The target is an Hpt domain-containing protein from an unclassified Sphingomonas.

Target sequence: MNEPTDLTERMRPLRARFLKRLSEDREALLVAHAGADAAALHAICHRLAGNAGLFGFTELGGAARRVEDAIVNDQEPDLRDRLIDQLLEMLTATVQDPEP

Starting minibinder: MSRMEKAYEKAKKELRRWEEERGDPHSKDVVILLEYLLIAYMAGDPELFDAILDLLEEVVPGKKEIIKELREAYRGGNDDFEKILKKFIKILRQ

The two are predicted to dock like this:
Amino acid sequence: MNEPTDLTERMRPLRARFLKRLSEDREALLVAHAGADAAALHAICHRLAGNAGLFGFTELGGAARRVEDAIVNDQEPDLRDRLIDQLLEMLTATVQDPEP
Amino acid sequence: MSRMEKAYEKAKKELRRWEEERGDPHSKDVVILLEYLLIAYMAGDPELFDAILDLLEEVVPGKKEIIKELREAYRGGNDDFEKILKKFIKILRQ
């Protein structure tokens, strides 16, 4: 008789899905940024800001929230671009070495 | 605070109250999954929301109908999501 599996083990497939999606999110952010699609940028960042901490990626979530806030507050384009670049760098690093 | 954020905080308080009443590991797992469901809901992440519902169905077998109601309320843009979640919590307490 198998012992009950704890929630961490049950959540492992969901964490794997989140990590796989980060690569897709990075590509979608690149496309949205190149196209100046503020709505798409906001939607992606809002989701990342909300979900990343759930899987232990608090710094990634914070970077996404800073981009989201910059969009909502209509911050200067140079600042917005720097925040987007920082988020993209963090996404690249996380996809290559996913540790919280 | 938006209406959705107020509903979220209220639901979270209800879940913690239920966990305290039960105190067993199974009830704790269900509460955690419902909290994660709320996070996915607030983030606007339908894929994560559905994946968490699938996991809830595995953890609380025999509750397929109320889980179906939650999924339909979310996908249909139903403003009654909080009420359906409260119904789910009451059913689980039985």

All structures here were computed rather than measured, so every effect on binding is a prediction.

The first round tried I32->V + A43->L, both in the binder's second helix, and the variant was far inferior to the start by the score. I32 had rested against the target's L7, and A43 against its G50. The variant could not be placed reliably on the target. Glycine has no side chain and lets a partner come very close, so leucine may have been too bulky there, although the shorter valine could also have contributed.

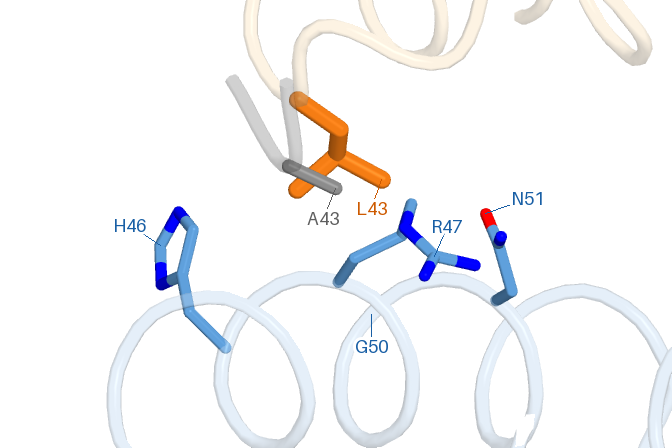
A43->L beside target H46, R47, G50 and N51, with the old side chain gray, the new one orange and target residues blue. In every panel, a dashed line is a polar contact in that particular model; a bond that most other predictions lack is treated as absent in the text.

Next came I39->V + L48->K, which was inferior to the start. I39 in helix 2 had packed against target L54, and L48 in helix 3 against target L14 and F55. The binder now adopted a different pose, with V39 on the target's E3, P4 and L7, and K48 touching its L54 and forming a salt bridge with its E3. A charge facing a hydrophobic patch may have made the original arrangement less favorable.

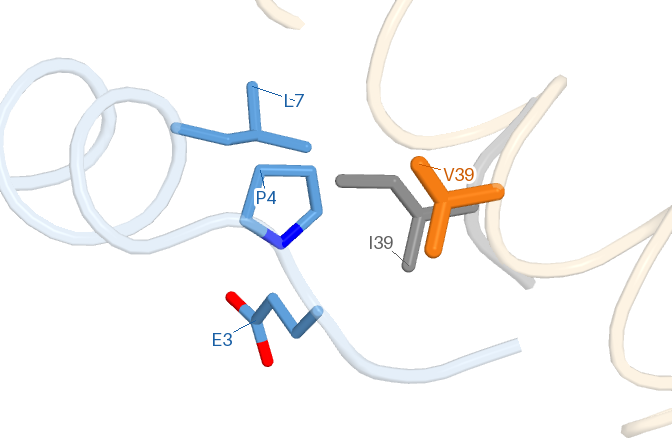
I39->V with target E3, P4 and L7, the old binder laid onto the new pose.

L55->Y + V59->A, in helix 3, also scored as inferior, and the start remained the running best. L55 had lain against target R10, which V59 only grazed. With no dependable pose for the variant, it was unclear whether the large polar ring or the shortened side chain mattered more.

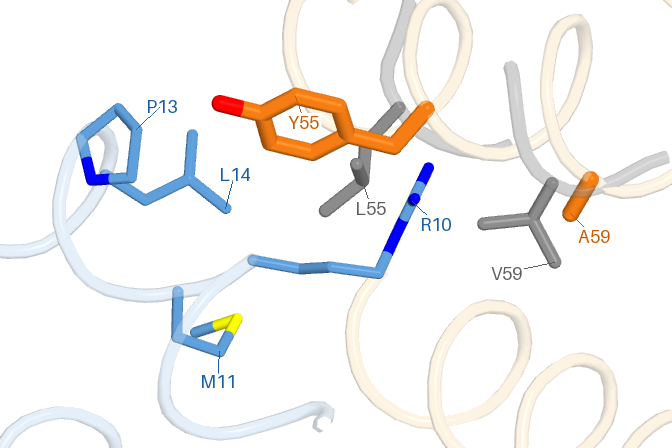
L55->Y + V59->A near target R10, M11, P13 and L14.

A51->E + E58->D, in the same helix, proved superior by the score and became the running best. A51 had touched only target L14. Glutamate kept that contact and reached target R17, packing against it and forming a salt bridge. D58 merely brushed target R10, where E58 had made no steady contact. The new charge pair was the likelier explanation, though the substitutions were not tested separately.

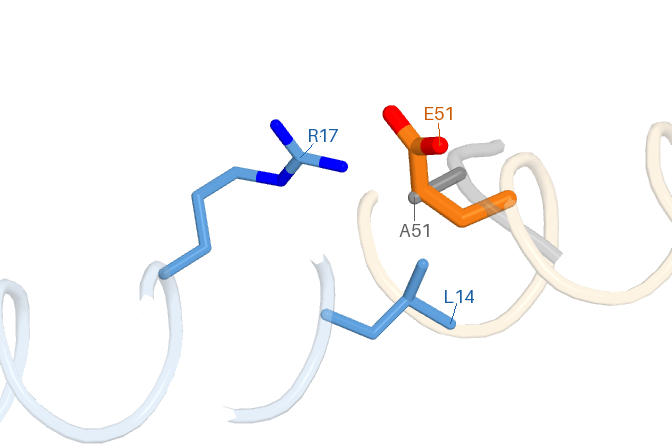
A51->E with target L14 and R17.

The fifth round combined A43->L + L55->Y and was far inferior to the running best. Small A43 on target G50 and aliphatic L55 on target R10 both gave way to larger side chains, and no trustworthy complex emerged. Each substitution had already appeared in an inferior variant, which suggested crowding without showing where.

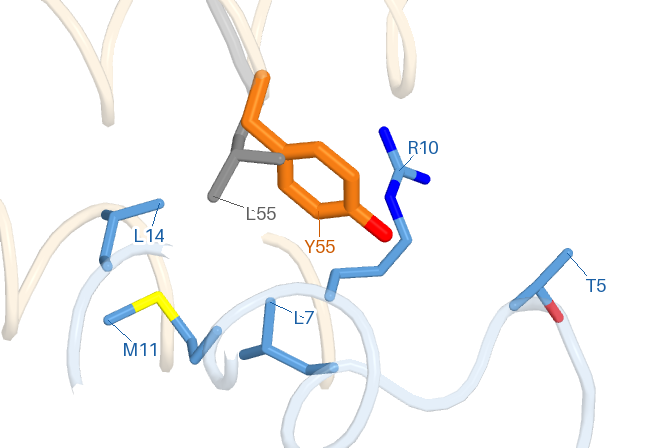
L55->Y near target L7, R10, M11 and L14, the variant laid onto the earlier design's pose.

With E51->I + L55->F, the result was again far inferior. Isoleucine could not preserve E51's salt bridge to target R17, while phenylalanine put a rigid ring where leucine had met target R10. The pose became uncertain, and greater hydrophobic character had brought no predicted benefit.

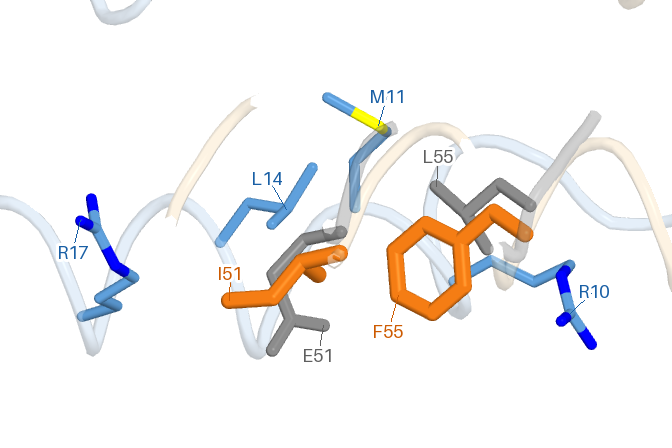
E51->I + L55->F near target R10, M11, L14 and R17.

G44->D + V59->M gave a superior score and was carried forward. G44, in the loop between helices 2 and 3, had only skimmed target R47, whereas aspartate packed against target H46 and hydrogen-bonded to it. In helix 3, V59 had lacked a steady partner, but the longer, flexible methionine reached target R10. Both substitutions put underused positions to work, and either could have supplied the gain.

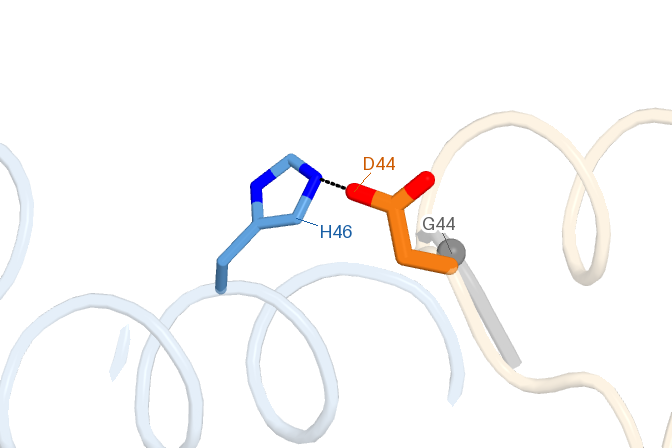
G44->D with target H46.

The score rated L33->A + I52->L superior too, making it the running best. Shortening residue 33 in helix 2 nearly removed its contact with target L7. In helix 3, I52 had hardly reached target L14, but leucine, which branches farther from the backbone, packed against both M11 and L14 of the target. The binder's L55 and M59 also gained contact with target L7, and its D29 hydrogen-bonded to that residue's backbone. The pair seemingly let the hydrophobic surfaces settle together more closely.

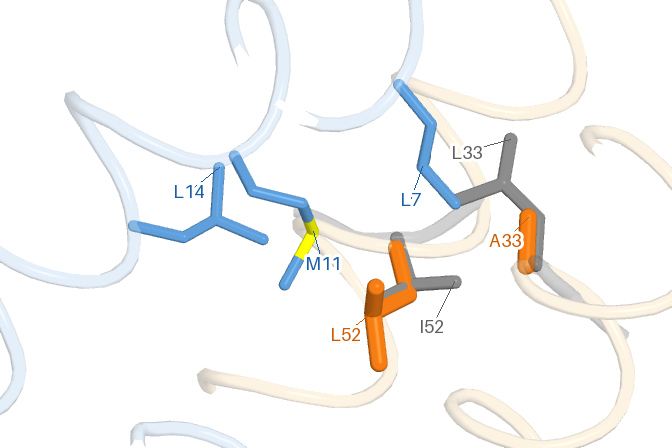
L33->A + I52->L with target L7, M11 and L14.

Round nine, D44->P + L55->A, was far inferior and yielded no credible pose. Proline could not make D44's side-chain hydrogen bond to target H46 and would have restricted the loop. Alanine offered much less surface than L55 had presented to target L7 and R10. Either loss could have been responsible.

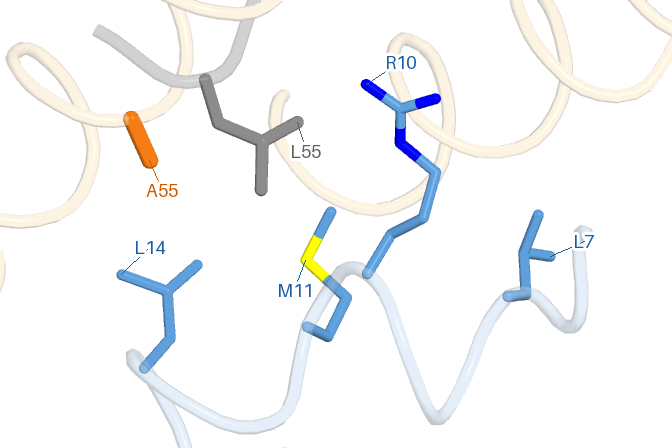
L55->A near target L7, R10, M11 and L14.

D29->G + E51->K came out about level with the running best and was not kept. Glycine in helix 2 gave up the hydrogen bond to target L7 and only grazed that residue and P4. K51 still lay against target L14 and R17, but placed a positive charge beside the arginine. Meanwhile, binder I32 gained contact with target M1, and binder Y36 packed and hydrogen-bonded with target E3. These additions may have offset the losses; in any case, the R17 salt bridge was dispensable in this model.

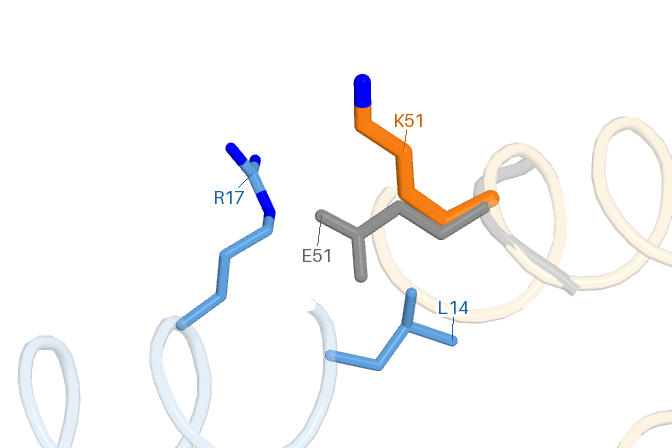
E51->K with target L14 and R17.

D45->N + L52->M fell far below the running best by the score. The loop residue D45 had formed a salt bridge with target R21, packed against its R47 and hydrogen-bonded to its N51. Asparagine has a similar shape but no charge, a plausible handicap between two arginines. Methionine also replaced the leucine fitted against target M11 and L14, and the variant had no reliable pose to separate these explanations.

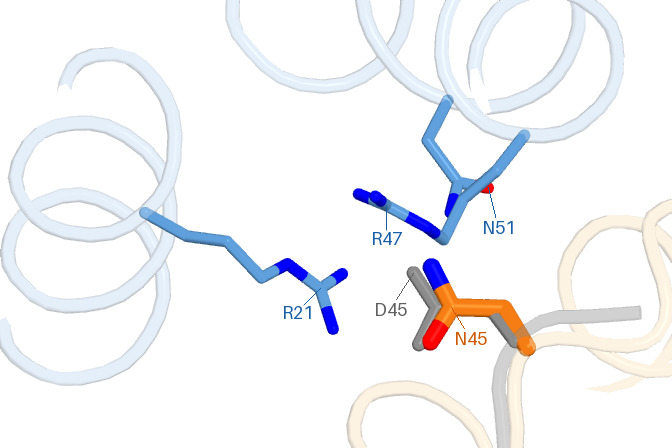
D45->N near target R21, R47 and N51, the variant laid onto the earlier design's pose.

The next pair, I39->A + L55->F, was far inferior by the score. A39 still touched target L54, and the new phenylalanine added target M11 to leucine's contacts with L7 and R10. Binder Y36 gained a hydrogen bond to the backbone of target L54, but target L7 lost its hydrogen bond with D29 and its packing with M59. The ring may have displaced its neighbors, or alanine may have covered L54 too thinly.

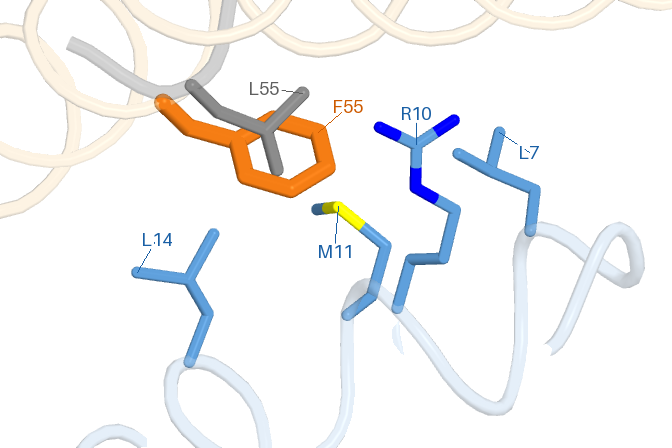
L55->F with target L7, R10, M11 and L14.

A33->W + A40->R, both in helix 2, likewise proved far inferior. The alanines had made only glancing contact with target L7 and N51, respectively, and the variant could not be positioned with confidence. Light contact need not mean spare room: either large side chain may have held the helix away from the target.

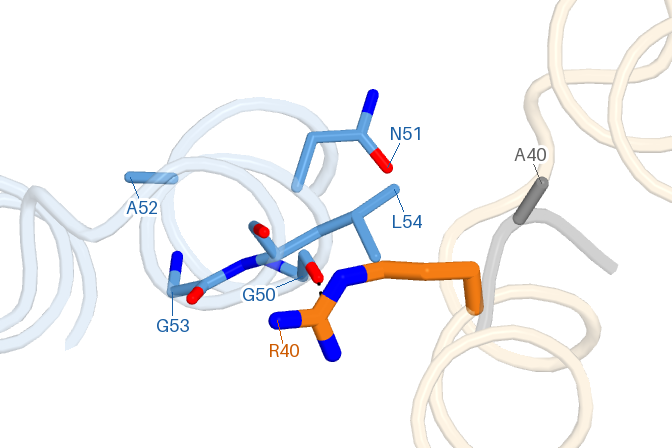
A40->R near target G50, N51 and L54.

For D29->E + A40->D, the score was far inferior. E29 kept the hydrogen bond to the backbone of target L7 but brought its negative charge near target D6. D40 turned a faint contact with target N51 into a hydrogen bond, yet binder D44 lost target H46 and M59 lost target R10. Charge repulsion and the cost of stripping water from D40 may have outweighed the new bond.

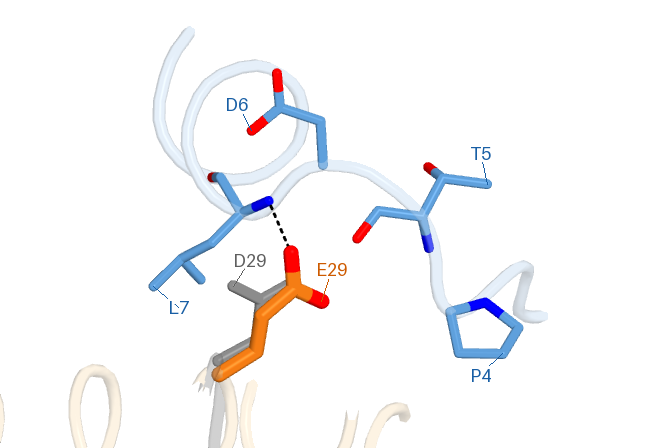
D29->E with target P4, T5, D6 and L7.

Round fifteen tested D45->G + E51->K, which was far inferior and left the pose unresolved. It removed the acids paired with target R21 and R17. Because E51->K had been tolerated alongside D29->G, suspicion fell mainly on the loss of D45, although the two charge changes could have compounded each other.

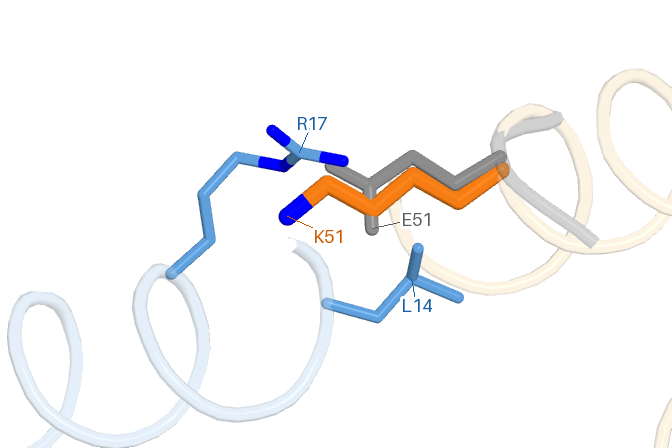
E51->K near target L14 and R17, the variant laid onto the earlier design's pose.

A43->W + D45->Y also ranked as far inferior, with no convincing placement. A43 had sat against target R47 and G50, and D45 had engaged target R21, R47 and N51. Two aromatic side chains probably crowded this close approach, and tyrosine could not replace the salt bridge.

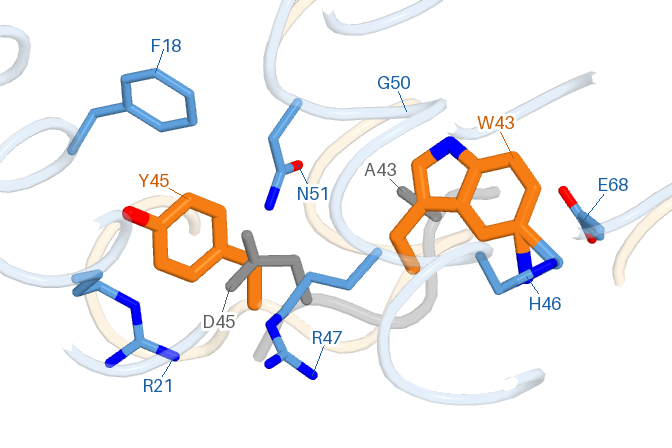
A43->W + D45->Y near target R21, H46, R47, G50 and N51.

The score was far inferior for D29->V + L48->I. Valine touched target N2, E3 and L7 but lacked aspartate's hydrogen bond. L48 had reached target L14, N51 and F55, whereas isoleucine retained only L14. Binder D44 also lost its hydrogen bond to target H46, and binder L55 and M59 lost target L7. Leucine's shape appeared to matter at 48, since its isomer covered less of the patch.

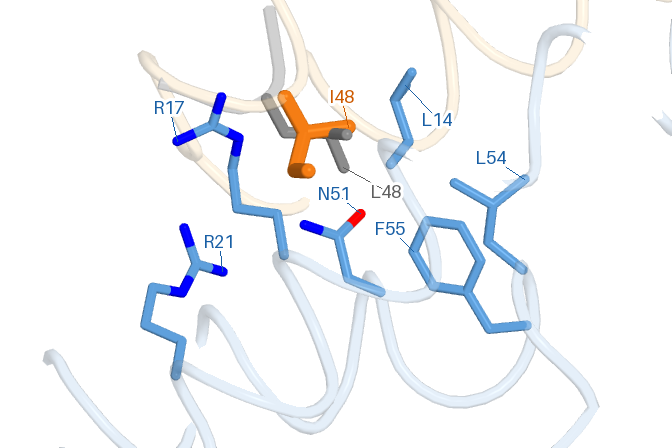
L48->I with target L14, N51, L54 and F55.

D45->N + E47->R was far inferior as well and produced no dependable pose. Binder D45 and E47, the latter in helix 3, had both formed salt bridges with target R21. Neutralizing one and reversing the other presumably turned an attractive site into a repulsive one.

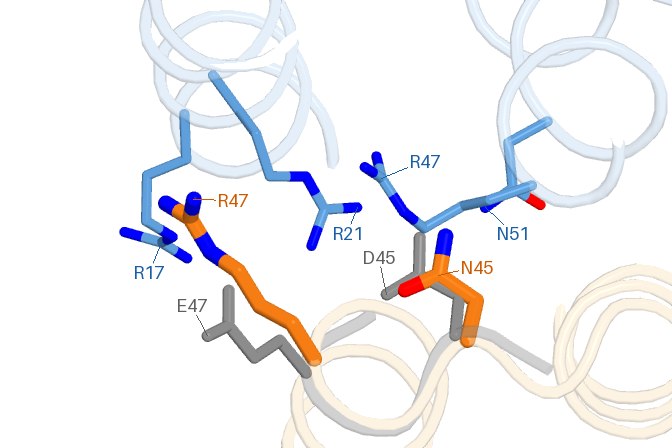
D45->N + E47->R near target R17, R21, R47 and N51, the variant laid onto the earlier design's pose.

K83->R + K86->I, in helix 5, was superior by the score and became the running best. Neither position touched the target steadily before or after, and binder D44 lost its hydrogen bond to target H46. The contacts did not explain the gain.

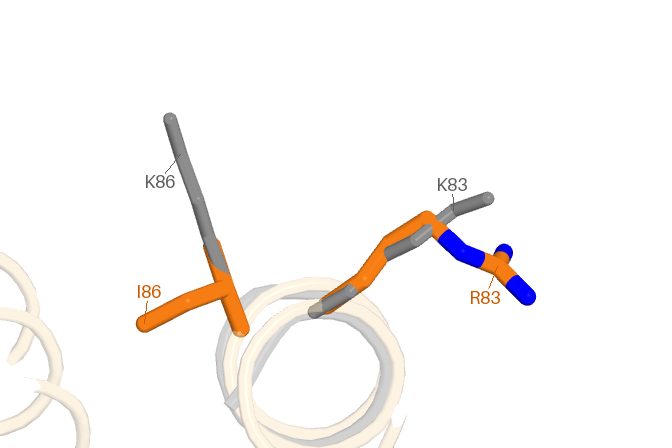
K83->R + K86->I, with no target residue close enough to be drawn.

That design was the best overall, far superior to the start by the score and with a confidently modeled interface. It carried L33->A + G44->D + A51->E + I52->L + E58->D + V59->M + K83->R + K86->I.

Final sequence: MSRMEKAYEKAKKELRRWEEERGDPHSKDVVIALEYLLIAYMADDPELFDELLDLLEDMVPGKKEIIKELREAYRGGNDDFERILIKFIKILRQ

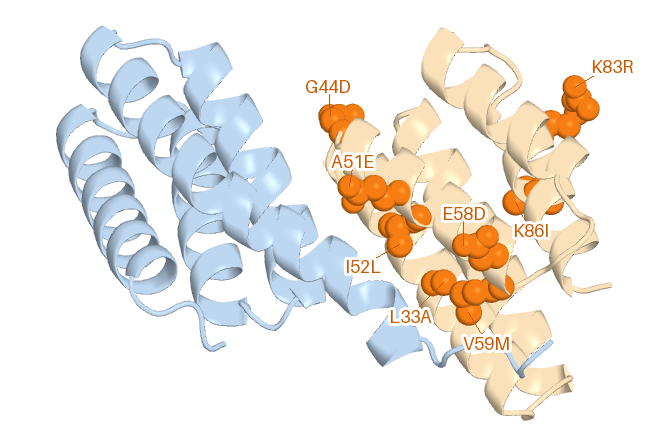
The whole final complex, with the target pale blue, the binder pale orange and side chains that differ from the start as orange spheres.

Against this target, the predictions favored a closely fitted hydrophobic surface bordered by acids. Binder leucines at 48, 52 and 55, with M59, covered the target's L7, M11, L14 and F55 and the side chain of R10. From helix 2, D29 and I32 met target L7, Y36 met target M11 and L54, and I39 also lay on L54. The preferred acids were D45 and E47 facing target R21 and, less critically, E51 facing target R17. Binder D44 and the backbone of M42 engaged target H46, while alanine suited binder positions 33, 40 and 43, the last lying against target G50.

The predictions disfavored variants that enlarged those alanines, removed the charge at 45, replaced L48, put a ring or an alanine at 55, or extended an acid toward target D6. Because substitutions came in pairs, these preferences remained inferences, with the strongest support where they recurred, at binder positions 43, 45 and 55.